Mutating a nanobody against a DUF5655 domain-containing protein

The target is a bacterial DUF5655 domain-containing protein.

Target sequence: MGNHVEIETFIDQWPESSNGCQAVFSRLYDFLKRLSGTRIEFHARPGITYSLRGVPQNDSHYPLFVMIDVIDDQPRWLSVCFYEQLVNDAEGRGDTVPGGLLGEDGLCFDVESEDEELIHYLMQLIAEACEAVGE

Starting nanobody, numbered sequentially along the chain: EVQLVESGGGLVQPGGSLRLSCAASGFPLRDYFMAWFRQAPGKEREFVAESLGVSNTNYGASVVGRFTMSRDDSKNTVYLQMNSLRAEDTAVYYCAAVWSPGSADSYDYWGQGTLVTVSS

The two are predicted to dock like this:
Amino acid sequence: MGNHVEIETFIDQWPESSNGCQAVFSRLYDFLKRLSGTRIEFHARPGITYSLRGVPQNDSHYPLFVMIDVIDDQPRWLSVCFYEQLVNDAEGRGDTVPGGLLGEDGLCFDVESEDEELIHYLMQLIAEACEAVGE
Amino acid sequence: EVQLVESGGGLVQPGGSLRLSCAASGFPLRDYFMAWFRQAPGKEREFVAESLGVSNTNYGASVVGRFTMSRDDSKNTVYLQMNSLRAEDTAVYYCAAVWSPGSADSYDYWGQGTLVTVSS
Repeated sequence: MGNHVEIETFIDQWPESSNGCQAVFSRLYDFLKRLSGTRIEFHARPGITYSLRGVPQNDSHYPLFVMIDVIDDQPRWLSVCFYEQLVNDAEGRGDTVPGGLLGEDGLCFDVESEDEELIHYLMQLIAEACEAVGE
Repeated sequence: EVQLVESGGGLVQPGGSLRLSCAASGFPLRDYFMAWFRQAPGKEREFVAESLGVSNTNYGASVVGRFTMSRDDSKNTVYLQMNSLRAEDTAVYYCAAVWSPGSADSYDYWGQGTLVTVSS
């Protein structure tokens, strides 16, 4: 299971890249830390993916409210996924990925740059999902 | 053009209550993450409360259980309800807004502040 020291070390050791995804991941992690009623899990598959998960602190129908996967390509990029029932993608910016979220369909967003409008949109969805999952 | 204007400060006795308002102009409040801070004379600015969503609100340890932050997007206003006030709550209270949170305490806009004095 993940912990803050492991996550912070992972961020610090991020391979140098010009796409800004290290900064985006760090900002999303800091945002998750500020959400009440939640825990953070980190699941590493070195060389493949690193999964940062926002998890409700109490029992919930859903095992998580957001999954932020670092895809270990060159360069790294992020896949941010939600259960469709937890968010309103009013601008239709996500893609449904069958089985993409722990065996269930996920609504996923690709982050390949430091796109401030997308980061803002995702932070609003993360906060909405956190509320919806909190029973 | 963008402004945050706090109001509702004043003199109140210990144990009393006060409600602060922060009116936003030049931007829709619903698009921003909002917070309250305070600064007592000779002290560093202290985090009071933040709104990260409809019901996700965080509070500083010194005020949790006594203060309640709320927002009314239709009036473009955030509020801070302060109950069970103590002398140590005396400070200038500031409203702040950020488009996308970055490093902690990095806010795009700040109000001018409203003074709250808790004294017998």

All structures here are computed, and each effect on binding is a judgment from a model's rating of the interface, not a measurement.

Design 1 carries V54D in the nanobody's CDR2. Predicted binding is greatly reduced. Val54 only grazes target Glu131, and the mutant cannot be placed reliably on the target. A carboxylate next to that glutamate would plausibly be repelled. The starting sequence remains the parent, the best design so far.

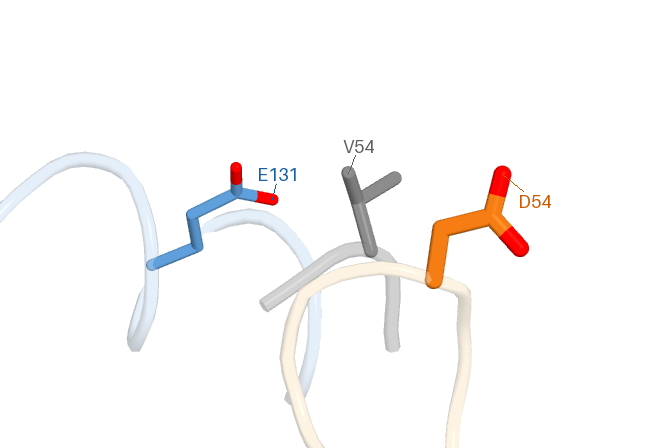
V54D beside target Glu131, with the old side chain in gray, the new one in orange and the target in blue. In every panel, a dashed line is a polar contact in that particular model; the discussion ignores those that don't recur across predictions.

Design 2 combines D31Y in CDR1 with E50M in CDR2, and predicted binding is sharply reduced. In the parent, Asp31 brushes target His120 and Gln124, while Glu50 forms a salt bridge with target Arg34. The mutant has no dependable pose. Methionine cannot keep the charge pair, a likely cost, though Tyr31 may share the blame.

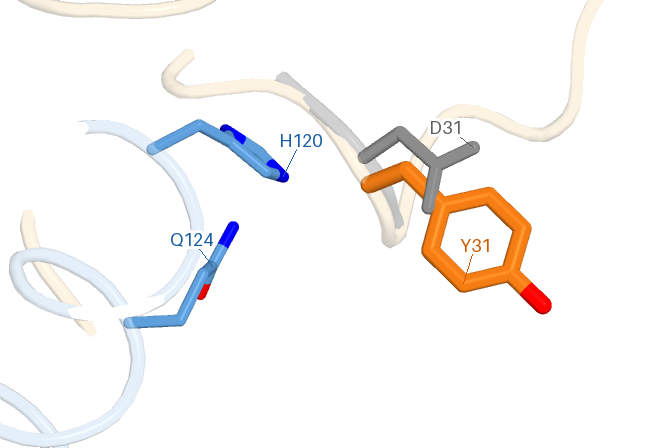
D31Y with target His120 and Gln124.

With S100Q in CDR3, design 3 has much reduced predicted binding. Ser100 hydrogen bonds to target Glu116 and makes a backbone hydrogen bond to target Arg27. No convincing complex emerges with glutamine, whose longer polar side chain may fit poorly here.

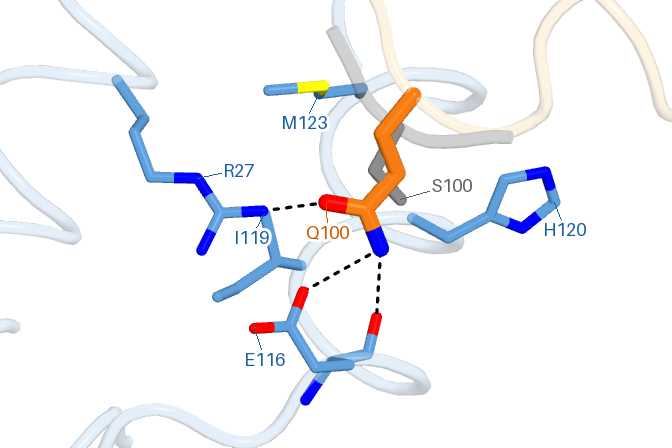
S100Q among target Arg27, Glu116, Ile119, His120 and Met123.

Design 4 makes W99Y in CDR3. Predicted binding is essentially unchanged. Like tryptophan, tyrosine lies against target His120 and makes a backbone hydrogen bond to it, so the smaller aromatic seems sufficient. The parent keeps Trp99.

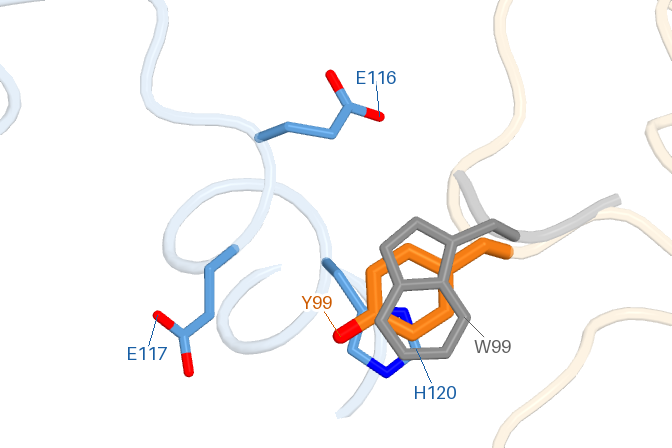
W99Y beside target Glu116, Glu117 and His120.

Design 5 pairs W99F and G102Y in CDR3, and predicted binding is reduced. Phe99 preserves the packing and backbone bond with target His120. Gly102 hardly reaches target Arg27 and Arg34, whereas Tyr102 rests on Arg27, and binder Asp31 gains a backbone hydrogen bond to His120. These contacts do not explain the decline, and neither mutation is kept.

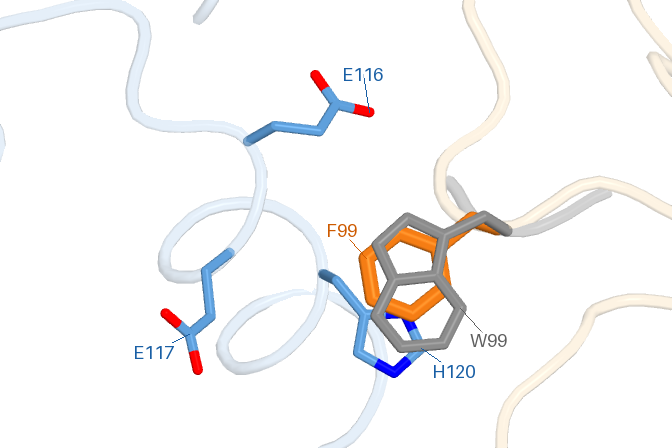
W99F beside target Glu116, Glu117 and His120.

D31L in CDR1 gives design 6 strongly reduced predicted binding. Leucine replaces light contact with target His120 and Gln124 by a backbone hydrogen bond to Gln124. Meanwhile, binder Ser100 and Pro101 lose their backbone bonds to target Arg27, and Ser100 loses its bond to target Glu116. A change at a lightly engaged position apparently disturbs how CDR3 sits.

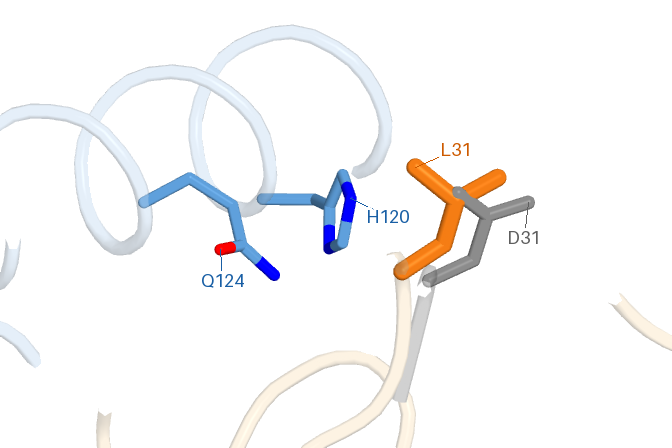
D31L with target His120 and Gln124.

Design 7 carries F33L in CDR1 and S55N in CDR2. Predicted binding is greatly reduced. The parent's Phe33 nestles against target Phe31 and Met123, and its Ser55 hydrogen bonds to target Glu131. The mutant's placement is uncertain. Leucine may cover the hydrophobic patch less well than a ring, but its effect cannot be separated from that of Asn55.

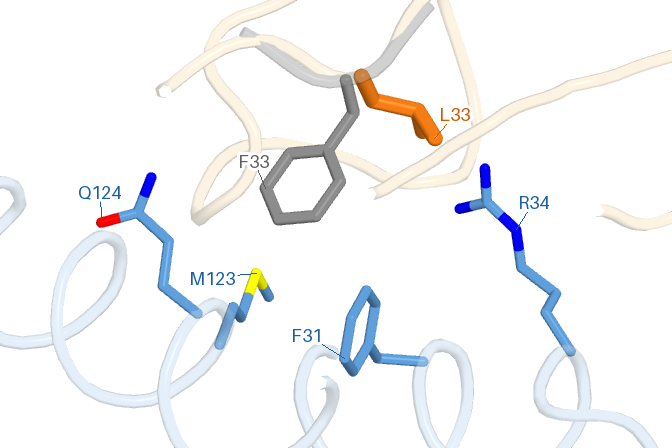
F33L, overlaid on the parent's pose, with target Phe31, Arg34, Met123 and Gln124.

In design 8, D31K joins L52I in CDR2, and predicted binding is heavily reduced, with no reliable pose. The parent's Asp31 skims target His120 and Gln124, and Leu52 lies across target Phe31, Arg34 and Leu35. Either the charge reversal or isoleucine's branching near the backbone could be responsible.

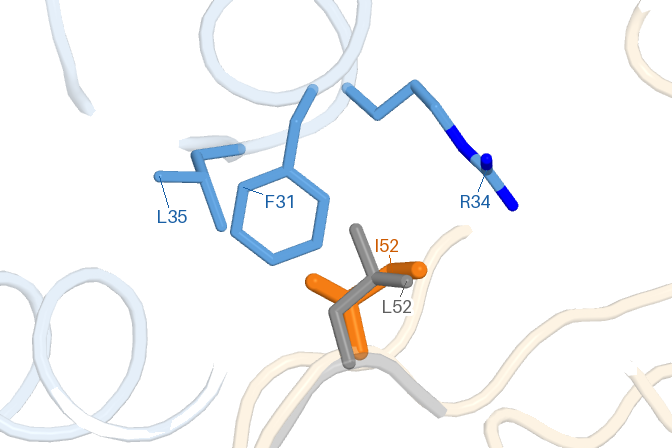
L52I against target Phe31, Arg34 and Leu35.

Design 9 introduces P101L in CDR3. Predicted binding is reduced. Leucine retains proline's packing against target Phe31 and Met123 and the backbone bond to Arg27, and also reaches target Arg34. However, the nanobody shifts and its Ser100 loses the backbone bond to Arg27. Proline's rigid ring may help hold the loop in position.

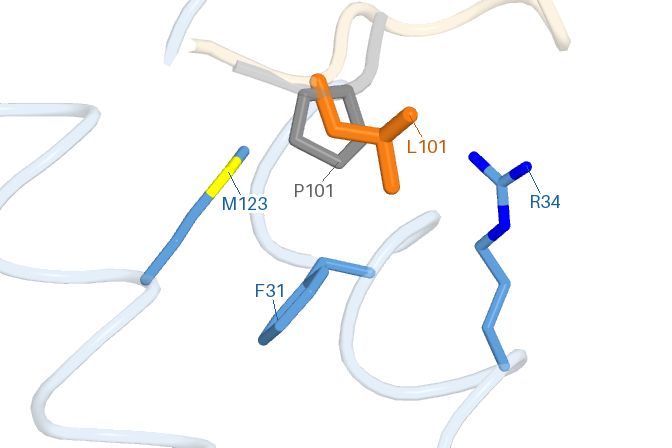
P101L with target Phe31, Arg34 and Met123.

Design 10 makes N56L in CDR2, and predicted binding is improved. Asn56 touches target Leu35 and hydrogen bonds to the backbone of Ser36 in the same loop. Leu56 instead lies on the target helix at Ala127, Cys130 and Glu131, and binder Val54 and Ser55 gain backbone hydrogen bonds to Glu131. The nonpolar packing and new bonds seem to outweigh losses elsewhere: binder Leu52 leaves Leu35, and Ser100 loses its backbone bond to target Arg27. This design becomes the parent.

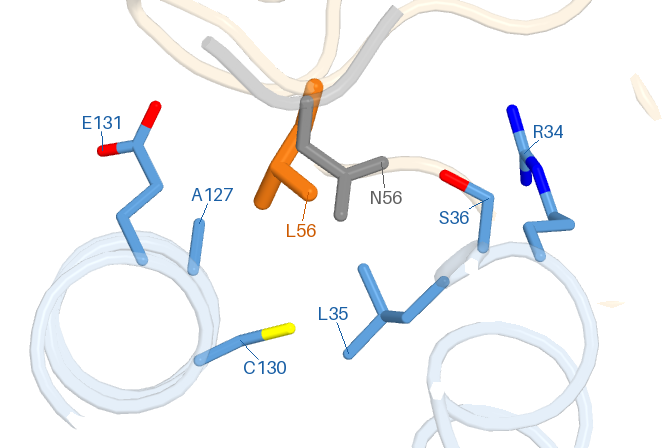
N56L with target Arg34, Leu35, Ser36, Ala127, Cys130 and Glu131.

Adding S55W and P101F in design 11 leaves predicted binding greatly reduced. The parent's Ser55 hydrogen bonds to target Glu131, and Pro101 sits on target Phe31 and Met123. The mutant finds no dependable placement, perhaps because a bulky aromatic crowds one or both sites.

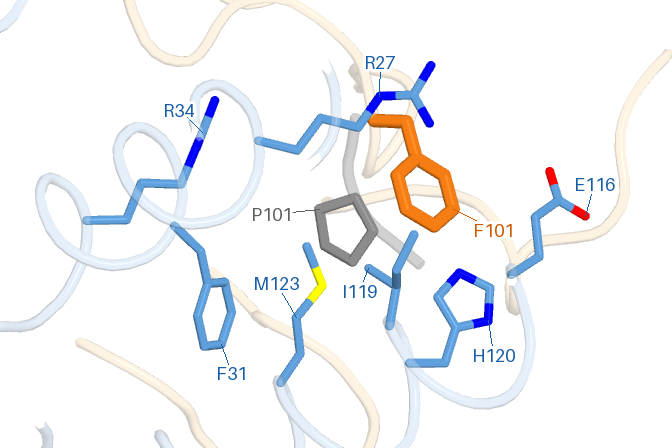
P101F among target Arg27, Phe31, Arg34, His120 and Met123.

Design 12 carries S100P and D105I in CDR3. Predicted binding is sharply reduced. In this parent, Ser100 rests against target His120, and Asp105 makes no consistent target contact. The mutant complex is too uncertain to interpret. Proline could distort the loop, or isoleucine could be unfavorable at a previously charged position.

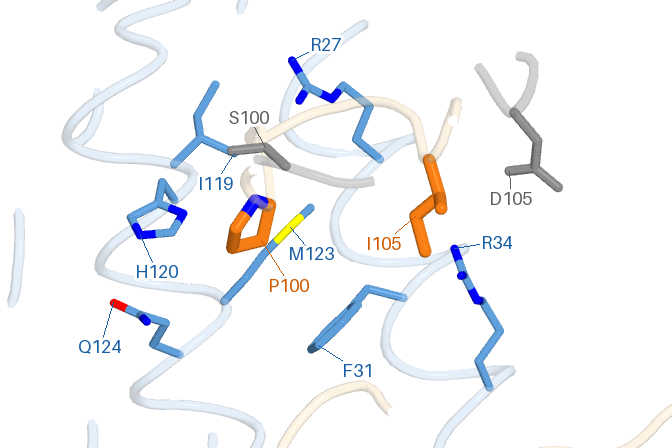
S100P and D105I, overlaid on the parent's pose, with target residues including Arg27, Phe31, His120 and Met123.

Design 13 combines S55R and S100L, and predicted binding is improved. Arg55 keeps the backbone bond to target Glu131, gives up serine's other hydrogen bond there, and forms a salt bridge with target Glu135. Where Ser100 packs only against target His120, Leu100 also reaches Arg27, Glu116, Ile119 and Met123, apparently filling a partly hydrophobic hollow that polar glutamine did not suit. Binder Leu56 gains a backbone bond to Glu131, while Phe33 loses contact with target Gln124. Either mutation could drive the gain, and both pass into the new parent.

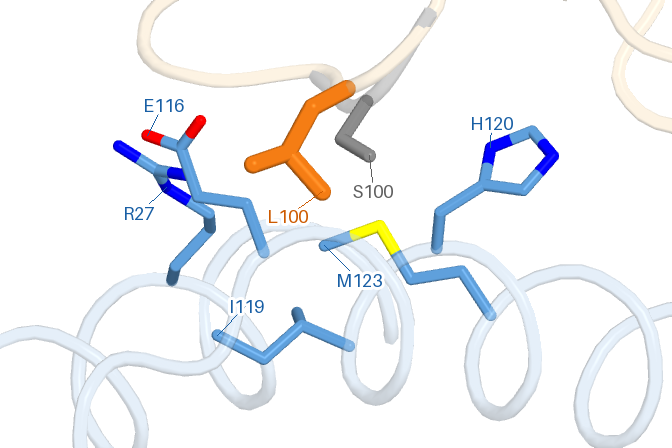
S100L among target Arg27, Glu116, Ile119, His120 and Met123.

With L56I, design 14 leaves predicted binding about the same. Isoleucine keeps the packing against target Ala127, Cys130 and Glu131 and adds Leu35, but lacks the backbone bond to Glu131. Either aliphatic side chain appears to serve, and Leu56 stays.

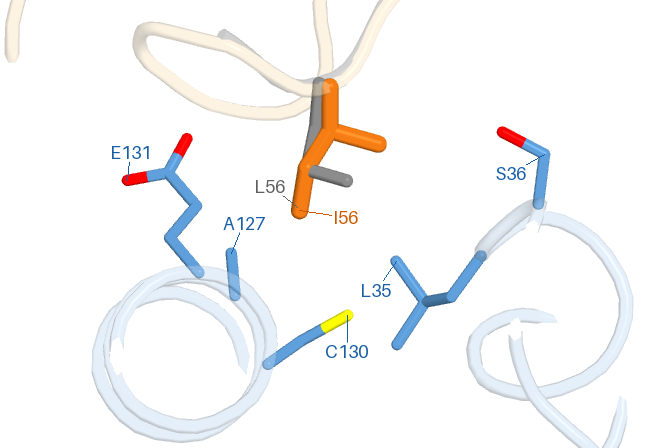
L56I with target Leu35, Ser36, Ala127, Cys130 and Glu131.

Design 15 makes L52Y and G53N in CDR2. Predicted binding is improved. Leu52 leans on target Arg34, whereas Tyr52 lies against target Gln124 and Ala127 and hydrogen bonds to Gln124. Gly53 scarcely meets target Glu131, but Asn53 hydrogen bonds to it and to the backbone of Ala127, against which it also packs. Both side chains offer polar groups to the helix, which may explain their joint benefit.

The neighboring contacts rearrange too. Binder Val54 trades its backbone bond to Glu131 for packing, Arg55 moves its backbone bonding from Glu131 to target Ser36, and Phe33 loses contact with target Met123. The double mutant becomes the parent.

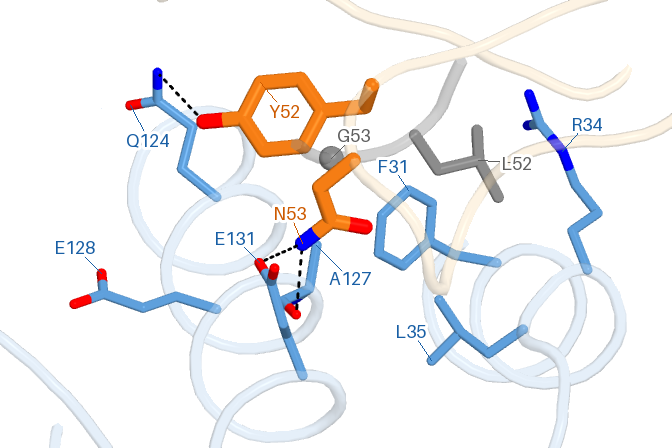
L52Y and G53N with target residues including Arg34, Gln124, Ala127 and Glu131.

Design 16 applies D31L to this parent, and predicted binding is greatly reduced. Asp31 here makes a backbone hydrogen bond to target His120, and the mutant cannot be positioned with confidence. Leucine fares badly in both backgrounds, suggesting that aspartate's size or polarity matters more than its sparse contacts imply.

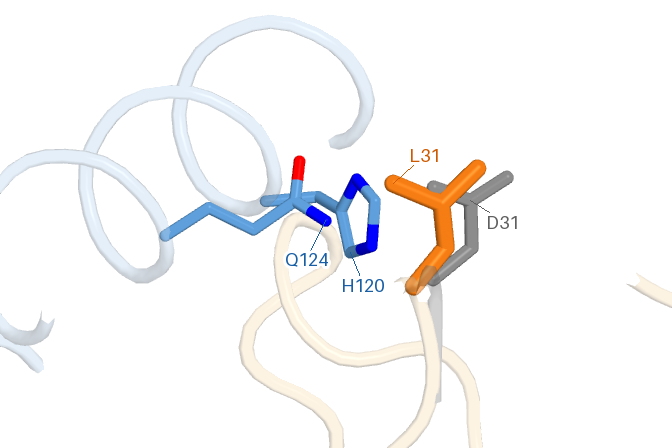
D31L, overlaid on the parent's pose, with target His120 and Gln124.

D31G and R55L together give design 17 much reduced predicted binding, and no trustworthy pose. In the parent, Asp31 bonds to target His120, while Arg55 makes backbone bonds with target Ser36 and lies along Cys130 and Glu131. Glycine may loosen CDR1, and leucine removes a positive charge beside an acidic stretch. Either could contribute.

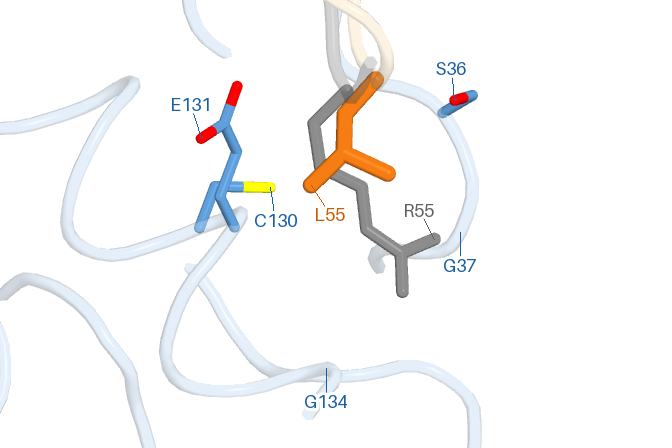
R55L with target Ser36, Gly37, Cys130, Glu131 and Gly134.

Design 18 pairs L56I with W99H. Predicted binding is strongly reduced. The parent's Leu56 now contacts target Phe31 and Leu35, while Trp99 covers target Glu116, Glu117 and His120 and hydrogen bonds to His120. The mutant has no reliable placement. The smaller, more polar histidine is the likelier cause, since isoleucine is tolerated in design 14, although that precedes the CDR2 rearrangement.

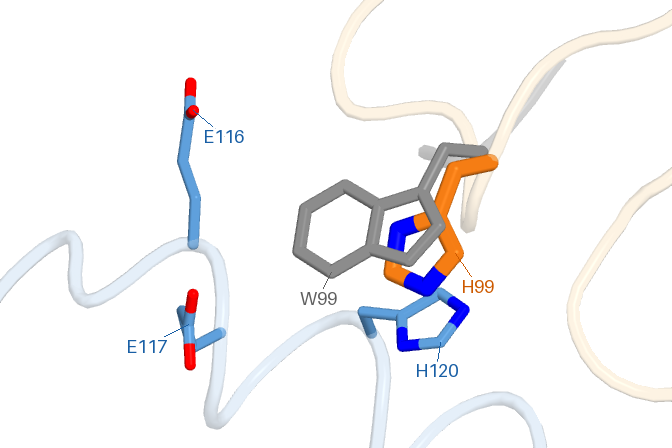
W99H, overlaid on the parent's pose, with target Glu116, Glu117 and His120.

The best overall is design 15, carrying L52Y, G53N, S55R, N56L and S100L. Its predicted binding is greatly improved over the start, and its interface is modelled with confidence.

Final sequence: EVQLVESGGGLVQPGGSLRLSCAASGFPLRDYFMAWFRQAPGKEREFVAESYNVRLTNYGASVVGRFTMSRDDSKNTVYLQMNSLRAEDTAVYYCAAVWLPGSADSYDYWGQGTLVTVSS

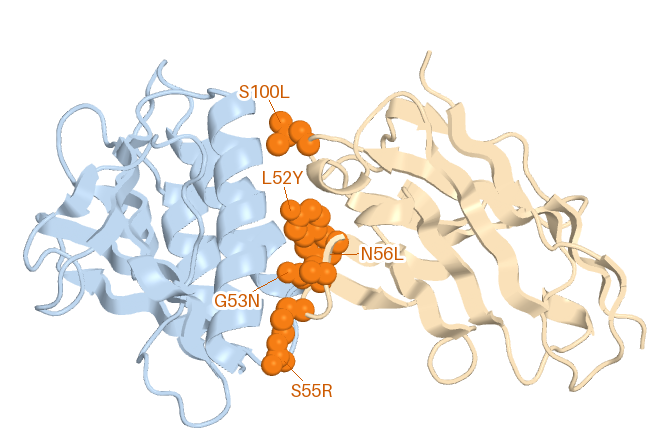
The final complex, with the target in pale blue, the binder in pale orange and side chains that differ from the start as orange spheres.

Against this target, the predictions favor hydrophobic packing bordered by hydrogen bonds. In CDR3, that means a large aromatic at position 99 against target His120, leucine at 100 reaching target Ile119 and Met123, and proline at 101 on target Phe31 and Met123. The binder's Phe33 and an aliphatic residue at 56 add further cover for Phe31.

In CDR2, they favor hydrogen-bonding side chains, Tyr52 and Asn53, facing target Gln124, Ala127 and Glu131, with Arg55 alongside Glu131. The support for Tyr52 with Asn53, and for Arg55 with Leu100, applies to each pair as a whole. The best design also retains the salt bridge from Glu50 to target Arg34 and the hydrogen bond from Asn58 to that arginine's backbone.

The predictions disfavor aspartate at binder position 54, glutamine at 100, and leucine at 31 or 101. Every design that replaces Asp31 has much reduced predicted binding, so a residue with little target contact is not necessarily free to change.